Student: The target is ParE, a plasmid stabilization system protein from Treponema, possibly just one domain of it.

Its sequence: MNNFKVSYTKKAEADLDRIYDFVANEYHNLNAAVRLLQQLTKAVDDLSFMADSYHHFQEEPYLSEGIRYFSEGKYSVFYKIIDDTAYVIRIVPGAIDLLKALSEIV

The starting nanobody: QVQLQESGGGLVQAGGSLRLSCAASGSIADARLAGWYRQAPGKEREFVAAIRRSGRLNYADSVKGRFTISRDNAKNTVYLQMNSLKPEDTAVYYCAVLLRYESSKLYWGQGTQVTVSS

Computed backbone of the complex, before any changes:
Amino acid sequence: MNNFKVSYTKKAEADLDRIYDFVANEYHNLNAAVRLLQQLTKAVDDLSFMADSYHHFQEEPYLSEGIRYFSEGKYSVFYKIIDDTAYVIRIVPGAIDLLKALSEIV
Amino acid sequence: QVQLQESGGGLVQAGGSLRLSCAASGSIADARLAGWYRQAPGKEREFVAAIRRSGRLNYADSVKGRFTISRDNAKNTVYLQMNSLKPEDTAVYYCAVLLRYESSKLYWGQGTQVTVSS
């Protein structure tokens, strides 16, 4: 069993803030926004023992870059493993163009 | 792990002010969210205010313009300044923290009673 450190990039942190703001504003429900934040961060925390278990994203150049992803609720979480650390790169809604979201990282 | 201790509650007349403090046993500078909830008798715990790691603030509609959340990272303390208090603000107020790296659990204090008399 491999254990990984988990780290967020600046862009992934901004993604979480944007998600929180969208839910808080759209639904006028700050409790729901907090619960979603907990749900997403828990799924990311689980990368500490799951990071090598999720699929690689199949489109180049991201496949060659080692980009992996999983879904949590309506969101896709993109990360890569460098040494013993899973770096969370983006957290984006599943309805958005995933290739466009990833291109803003590279 | 973090332990949270609220203080500053009490009895106050309508129109008055109170300042709540929440002392944390460890650093909360990187907490994703630090905030306040409240629970009146027979009701569910409800969100009051939060300060996020980015510095952005959120308030429940019922307290906007009257309550101000702030934090002092050097003292590991979160504050809630409550002005123009109303009897409807009567509740147990709970500090809550969501840490960035140690857990996705929402950590809670034990609560402090705020009673607003008319």
């Amino acid at each position: 069993m491999n254990n990984f450190k988990v780290s967020y990039t600046k862009k992934a942190e901004a993604d979480l803030d944007r998600i929180y703001d969208f839910v808080a504003n759209e639904y006028h429900n700050l409790n729901a926004a907090v619960r979603l934040l907990q749900q997403l961060t828990k799924a990311v925390d689980d990368l500490s023992f799951m990071a090598d278990s999720y699929h690689h994203f199949q489109e180049e150049p991201y496949l060659s870059e080692g980009i992996r992803y999983f879904s949590e609720g309506k969101y896709s979480v993109f990360y890569k493993i460098i040494d013993d650390t899973a770096y969370v790169i983006r957290i984006v809604p599943g309805a958005i163009d995933l290739l466009k979201a990833l291109s803003e990282i590279v | 792990q973090v332990q949270l201790q609220e203080s500053g509650g009490g009895l106050v007349q309508a129109g008055g002010s109170l300042r709540l403090s929440c002392a944390a046993s460890g650093s909360i500078a990187d907490a994703r969210l630090a905030g306040w909830y409240r629970q009146a008798p027979g009701k569910e715990r409800e969100f009051v205010a939060a300060i996020r790691r980015s510095g952005r603030l959120n308030y429940a509609d019922s307290v906007k313009g009257r309550f101000t959340i702030s934090r002092d990272n050097a003292k590991n303390t979160v504050y809630l300044q409550m002005n123009s208090l109303k009897p409807e603000d009567t509740a147990v107020y709970y500090c809550a923290v969501l840490l960035r790296y140690e857990s996705s659990k929402l950590y809670w204090g034990q609560g402090t009673q705020v009673t607003v008399s008319s």

Where is the site?

Tutor: It is mostly helical, spanning target E13 to D45, with V6 and Y8 on a strand. Numbering runs sequentially along each chain, not by an antibody scheme. Every structure and outcome here comes from prediction, and none from an assay. Each candidate is compared with the parent sequence, the best design up to that point.

Student: What is the expected affinity change for R32→L/E102→S?

Tutor: A predicted decrease. In CDR1, R32 lies against target Y8 and T41 and forms a salt bridge with E13, whereas leucine only grazes T41. CDR3's S102 gains a backbone hydrogen bond to target D45, but that apparently cannot make up the loss.

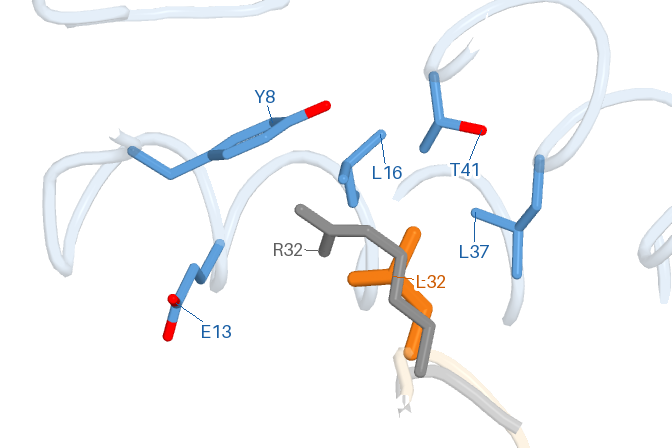
R32→L near target Y8, E13 and T41, with the old side chain gray, the new one orange and target residues blue. In every panel, a dashed line is a polar contact in that particular model; the discussion ignores those that don't recur across predictions.

Student: Does R52→M/K105→S retain, exceed or fall short of the parent's binding?

Tutor: It roughly retains it in the prediction, and the parent stays. In CDR2, methionine gives up arginine's salt bridge to target D21 but lies along D17, Y20 and L37, perhaps an even trade. Binder position 105 just brushes target Q38 either way.

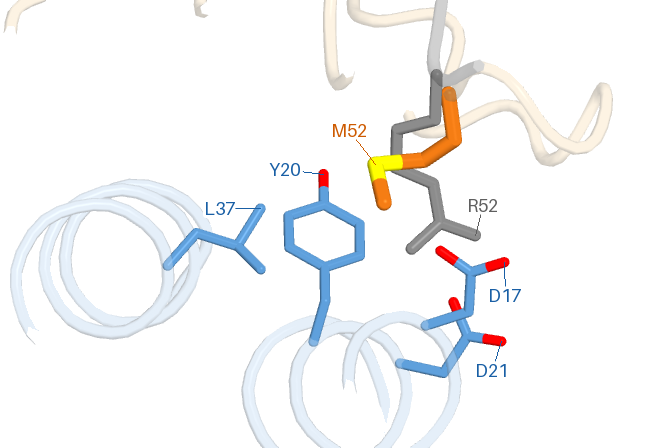
R52→M beside target D17, Y20, D21 and L37.

Student: Would L98→Y/L106→N be a step backward?

Tutor: Yes, predicted binding worsens greatly. These CDR3 leucines face target V34, L37 and Q38, with L98 making the closer contact. The candidate has no reliable placement, so a crowding ring or a loss of nonpolar surface remains a guess.

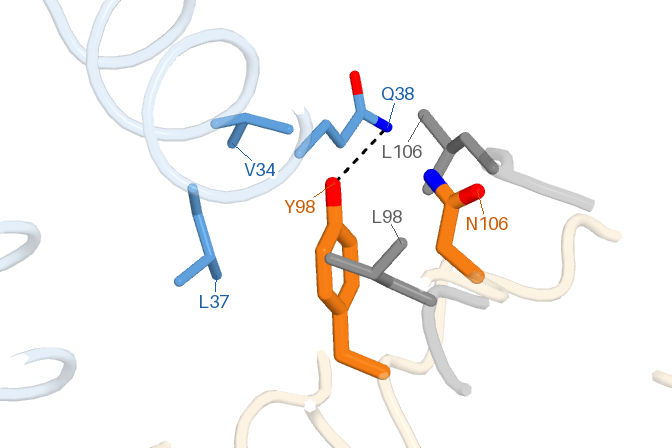
L98→Y/L106→N with target V34, L37 and Q38.

Student: Is the effect of S103→N/S104→L positive, negative or null?

Tutor: Strongly negative, as modelled. In the parent's CDR3, S104 rests on target T41 and K42 and makes a backbone hydrogen bond to D45, which S103 skims. Larger side chains may not fit here, though no dependable complex emerges to show it.

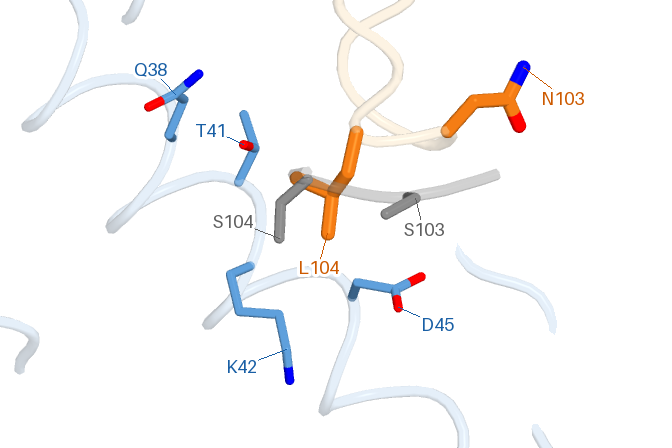
S103→N/S104→L with target Q38, T41, K42 and D45.

Student: Would R32→N/L57→T make the binder better?

Tutor: Probably, yes, by a large predicted margin, and both substitutions enter the parent sequence. N32 gives up arginine's contacts with target Y8 and E13, but hydrogen-bonds to T41 and rests against L37. Binder R53 now pairs with target E13, binder S54 bonds to D17, and binder L33 reaches L37, although S104 loses its hold on T41 and D45. The shorter side chain may let the loops settle differently. Position 57 in CDR2 has no consistent target contact, but an indirect contribution remains possible.

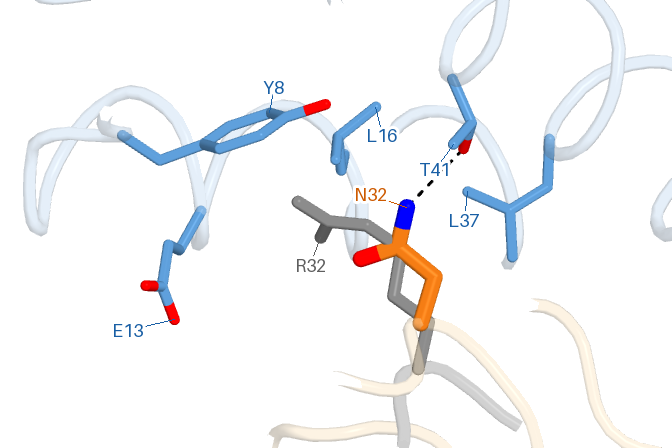
R32→N among target Y8, E13, L16, L37 and T41.

Student: What affinity change is expected from R52→K/R56→Y?

Tutor: A large predicted decrease, with no trustworthy bound arrangement. In the parent, R52 forms salt bridges with target D17 and D21, bonds to D17's backbone and leans on Y20. R56, also in CDR2, lies on D17 and pairs with D21. Tyrosine removes a charge, and lysine lacks arginine's flat, multi-donor tip.

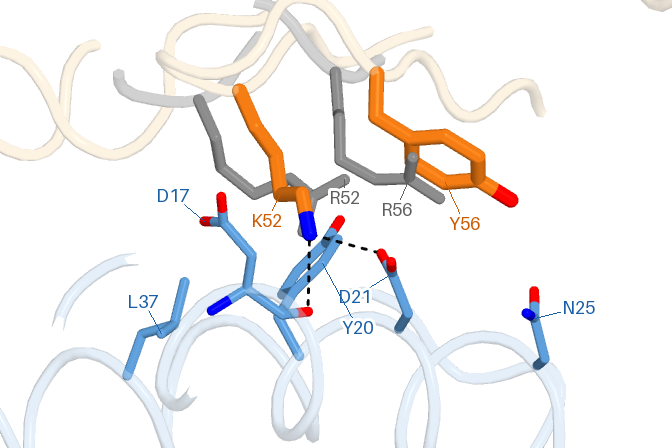
R52→K/R56→Y near target D17, Y20 and D21.

Student: How does R52→N/R56→F compare with the parent's binding?

Tutor: It is predicted to fall far short, again without a credible placement. Neither replacement is charged, so the target's D17 and D21 presumably lose their positive partners.

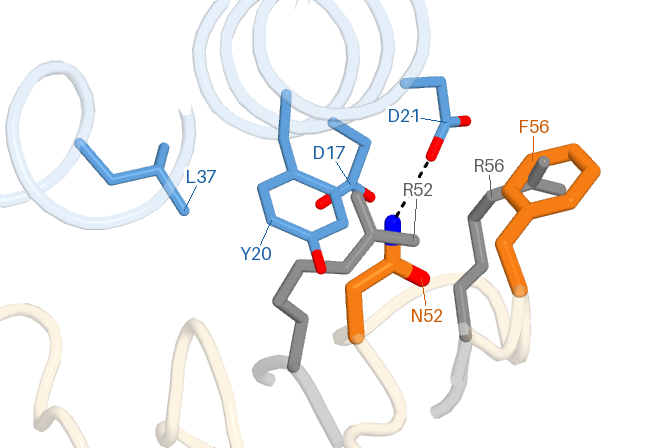
R52→N/R56→F near target D17, Y20, D21 and L37.

Student: Would Y101→W/S103→A set the binder back?

Tutor: Yes, computed binding worsens sharply, and the binder finds no settled position. Both original CDR3 residues only skim target D45, so their contacts do not explain so large a loss.

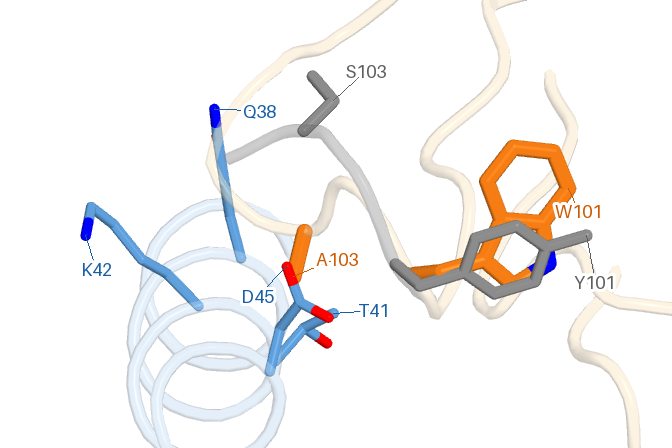
Y101→W/S103→A laid onto the parent's pose, near target T41, K42 and D45.

Student: Is Y101→Q/S104→L positive, negative or null for affinity?

Tutor: Heavily negative in the prediction, with no convincing complex. The parent's S104 now makes a backbone hydrogen bond to target Q38 and sits against K42. Leucine there again accompanies a loss, suggesting limited room, but removing the binder's ring at 101 could matter too.

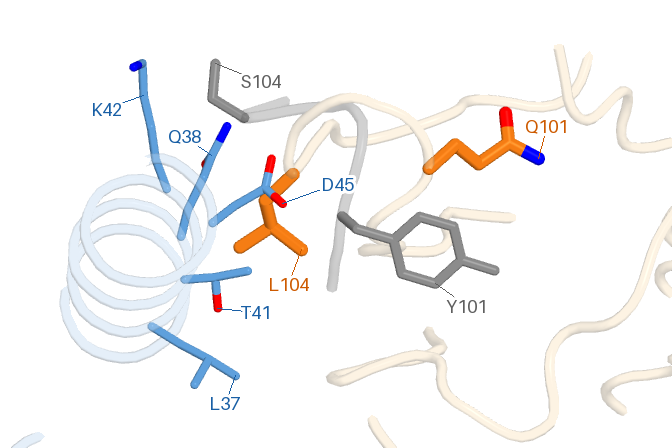
Y101→Q/S104→L laid onto the parent's pose, near target Q38, K42 and D45.

Student: Would R56→T improve the binder?

Tutor: Probably not; predicted binding is much worse, and the placement becomes uncertain. This lone substitution shows that R56 matters. Threonine is short and neutral, so it can supply neither the salt bridge to target D21 nor, presumably, the contact along D17.

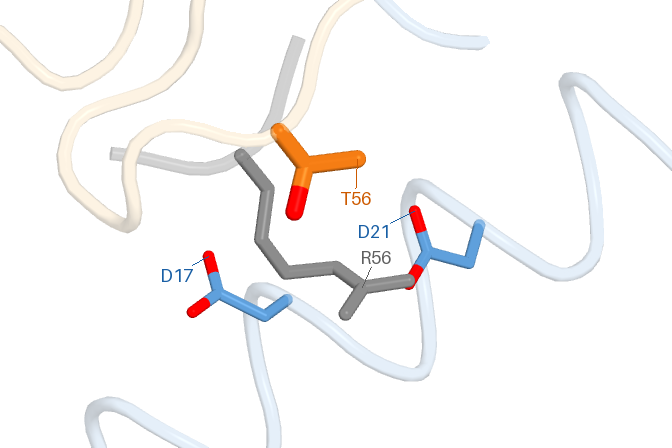
R56→T beside target D17 and D21.

Student: What is the expected affinity change for R56→L?

Tutor: A predicted decrease, though milder than with threonine. Leucine rests on target Y20 and D21, which may partly compensate for the missing charge. Its own salt bridge is gone, however, and binder R52 also loses its pairing with D21 and its bond to D17's backbone. The arginines seem to work together.

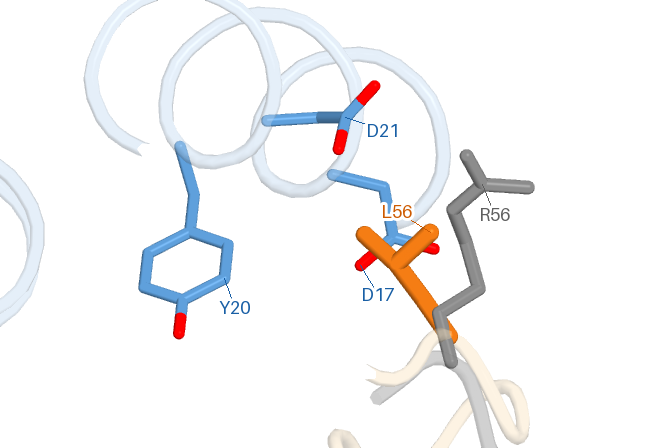
R56→L beside target D17, Y20 and D21.

Student: Does S103→K/S104→P match, beat or trail the parent?

Tutor: It trails badly in predicted binding. The binder shifts, leaving K103 grazing target Y20 instead of D45. P104 keeps the backbone bond to target Q38 and touches Y20, L37 and T41. Meanwhile, binder N32 loses its bond to T41 and binder L33 leaves L37, so the new contacts seem to come at the expense of established ones.

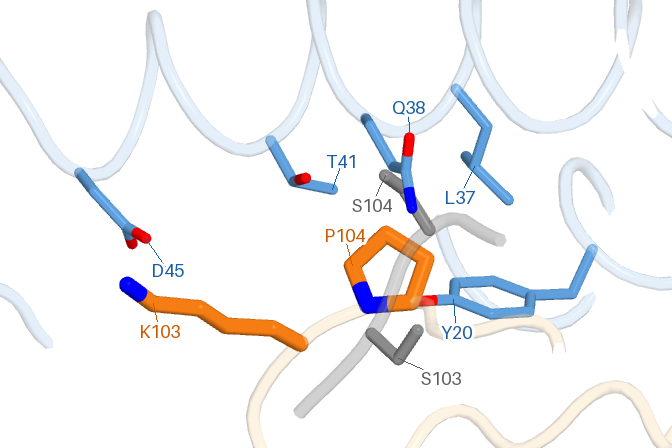
S103→K/S104→P near target Y20, L37, Q38, T41 and D45, with the old binder laid onto the new pose.

Student: Would S103→G be a step backward?

Tutor: No, a predicted step forward, and it joins the parent sequence. Serine only skims target D45, while glycine makes a backbone hydrogen bond to it. Binder S104 also settles onto target T41, although binder N58 loses a hydrogen bond to Y20. With no side chain, glycine probably lets the loop bend closer to the helix.

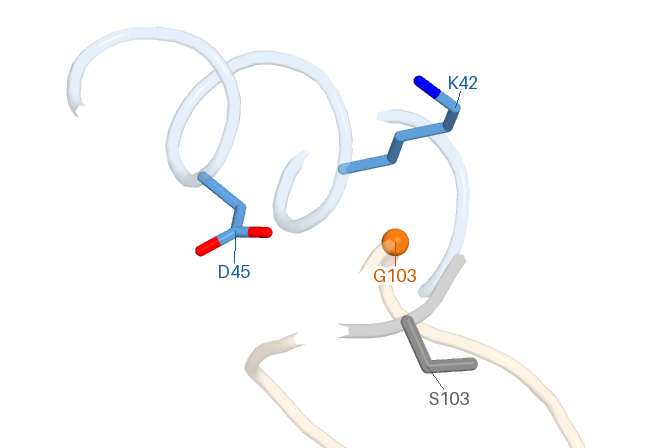
S103→G beside target K42 and D45.

Student: Is the effect of N32→L/R56→K positive, negative or null?

Tutor: Markedly negative, as computed. L32 touches target L16 and L37 but cannot make asparagine's hydrogen bond to T41. K56 keeps the salt bridge to target D21 but no longer lies on D17. Binder L33 also leaves L37. Either substitution could be responsible, but keeping the charge and adding nonpolar contact is not enough.

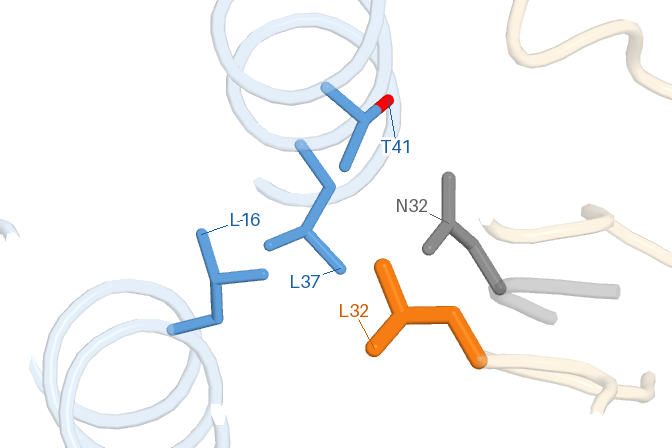
N32→L among target L16, L37 and T41.

Student: Would S104→D make the binder better?

Tutor: Probably not; predicted binding looks unchanged, so serine stays. Aspartate keeps the backbone bond to target Q38 and the contact with K42, but loses serine's contacts with T41. Small gains and losses elsewhere may cancel. The serine hydroxyl appears dispensable.

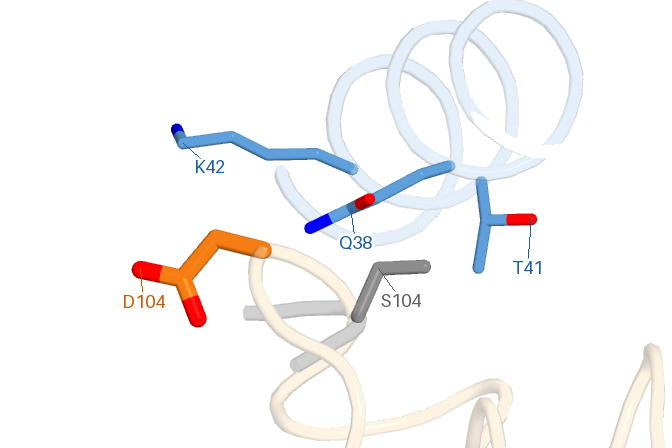
S104→D beside target Q38, T41 and K42.

Student: What affinity change is expected from S54→Y?

Tutor: A large predicted decrease. This CDR2 serine hydrogen-bonds to target D17, whereas the much longer tyrosine bonds to and rests on E13. Farther off, binder E102 and S104 lose hydrogen bonds to target D45 and T41, suggesting that the ring disturbs the wider fit.

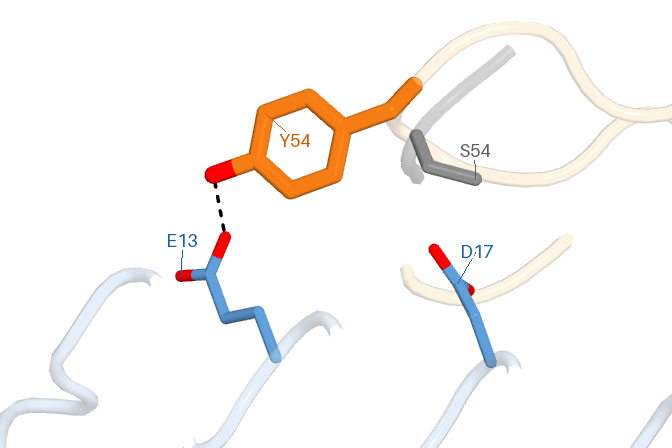
S54→Y beside target E13 and D17.

Student: Does N58→L retain, exceed or fall short of the parent's binding?

Tutor: It falls far short in the model. At the end of CDR2, leucine keeps asparagine's contacts with target Y20 and L30 and adds A24. Yet binder R52 loses its salt bridge to D21 and its bond to D17's backbone. The polar amide may help position that arginine, which could matter more than extra nonpolar contact.

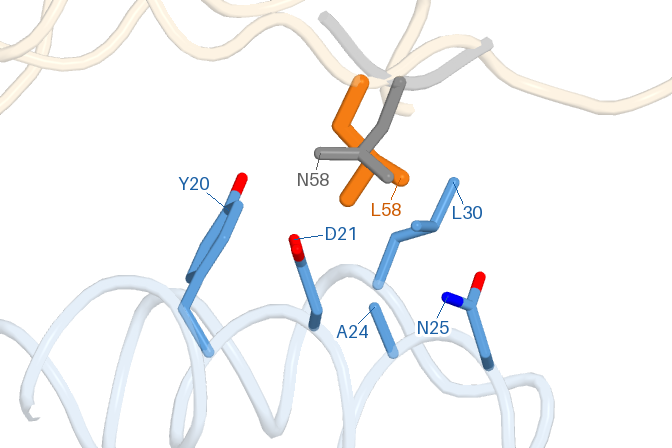
N58→L near target Y20, D21, A24 and L30.

Student: Would Y101→F/S104→G be a step backward?

Tutor: No, a step forward in predicted binding, and both are kept. Tyrosine only brushes target V6 and D45, while phenylalanine settles against V6, Y8 and D45. G104 drops serine's contacts with target T41 and K42 but keeps the backbone bond to Q38. Binder L98 now reaches T41, and N58 regains its bond to Y20, though E102 loses its bond to D45. Removing the ring's hydroxyl and freeing the loop may allow a closer fit, but their separate contributions are unknown.

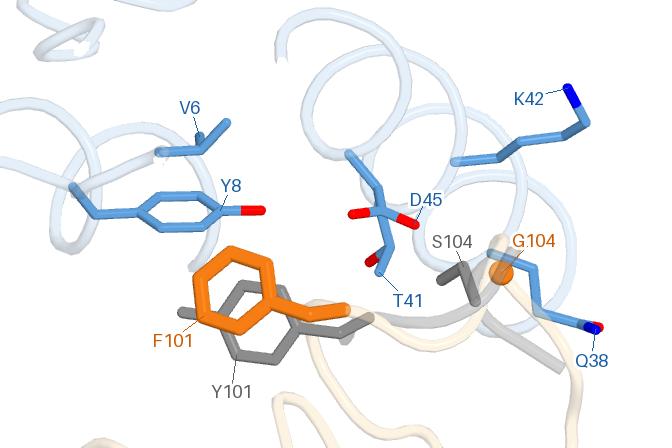
Y101→F/S104→G with target V6, Y8, Q38, T41, K42 and D45.

Student: Which design comes out best overall?

Tutor: That last candidate, carrying R32→N/L57→T/Y101→F/S103→G/S104→G. It is predicted to bind far better than the starting nanobody, with a confidently modelled interface.

Its sequence: QVQLQESGGGLVQAGGSLRLSCAASGSIADANLAGWYRQAPGKEREFVAAIRRSGRTNYADSVKGRFTISRDNAKNTVYLQMNSLKPEDTAVYYCAVLLRFEGGKLYWGQGTQVTVSS

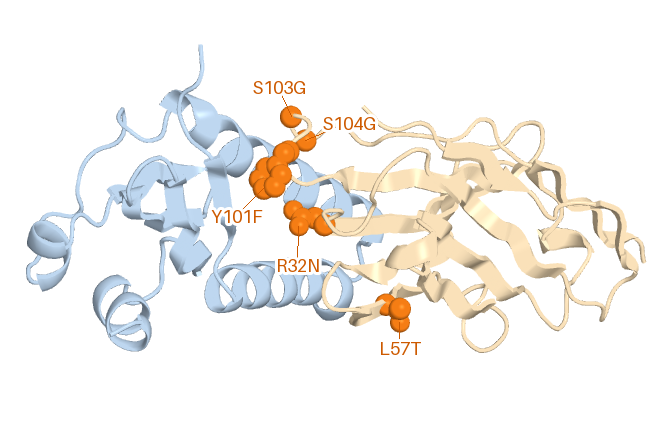
The final complex, with the target pale blue, the binder pale orange and side chains that differ from the start as orange spheres.

Student: So what does this target want from a binder?

Tutor: The predictions favor arginines facing its acidic residues: binder R52 and R56 at D17 and D21, and R53 and R100 at E13. The case is clearest for R56, since methionine at 52 is tolerated in the starting design alongside K105→S. Small polar residues suit the neighboring spots, with binder S54 at D17, N58 at Y20 and N32 at T41.

Nonpolar side chains cover target Y20, L30, V34 and L37, using binder L33, framework F47 and L98, while binder F101 meets V6 and Y8 on the strand. Glycines at binder 103 and 104 let the backbone bond to target D45 and Q38.

The predictions argue against replacing R56, putting a large ring at 54 or putting leucine at 58. Leucine at 32 and bulk at 98, 103 or 104 also look unfavorable, though that evidence comes only from paired substitutions. Above all, avoid gaining a local contact at the cost of the polar contacts around it.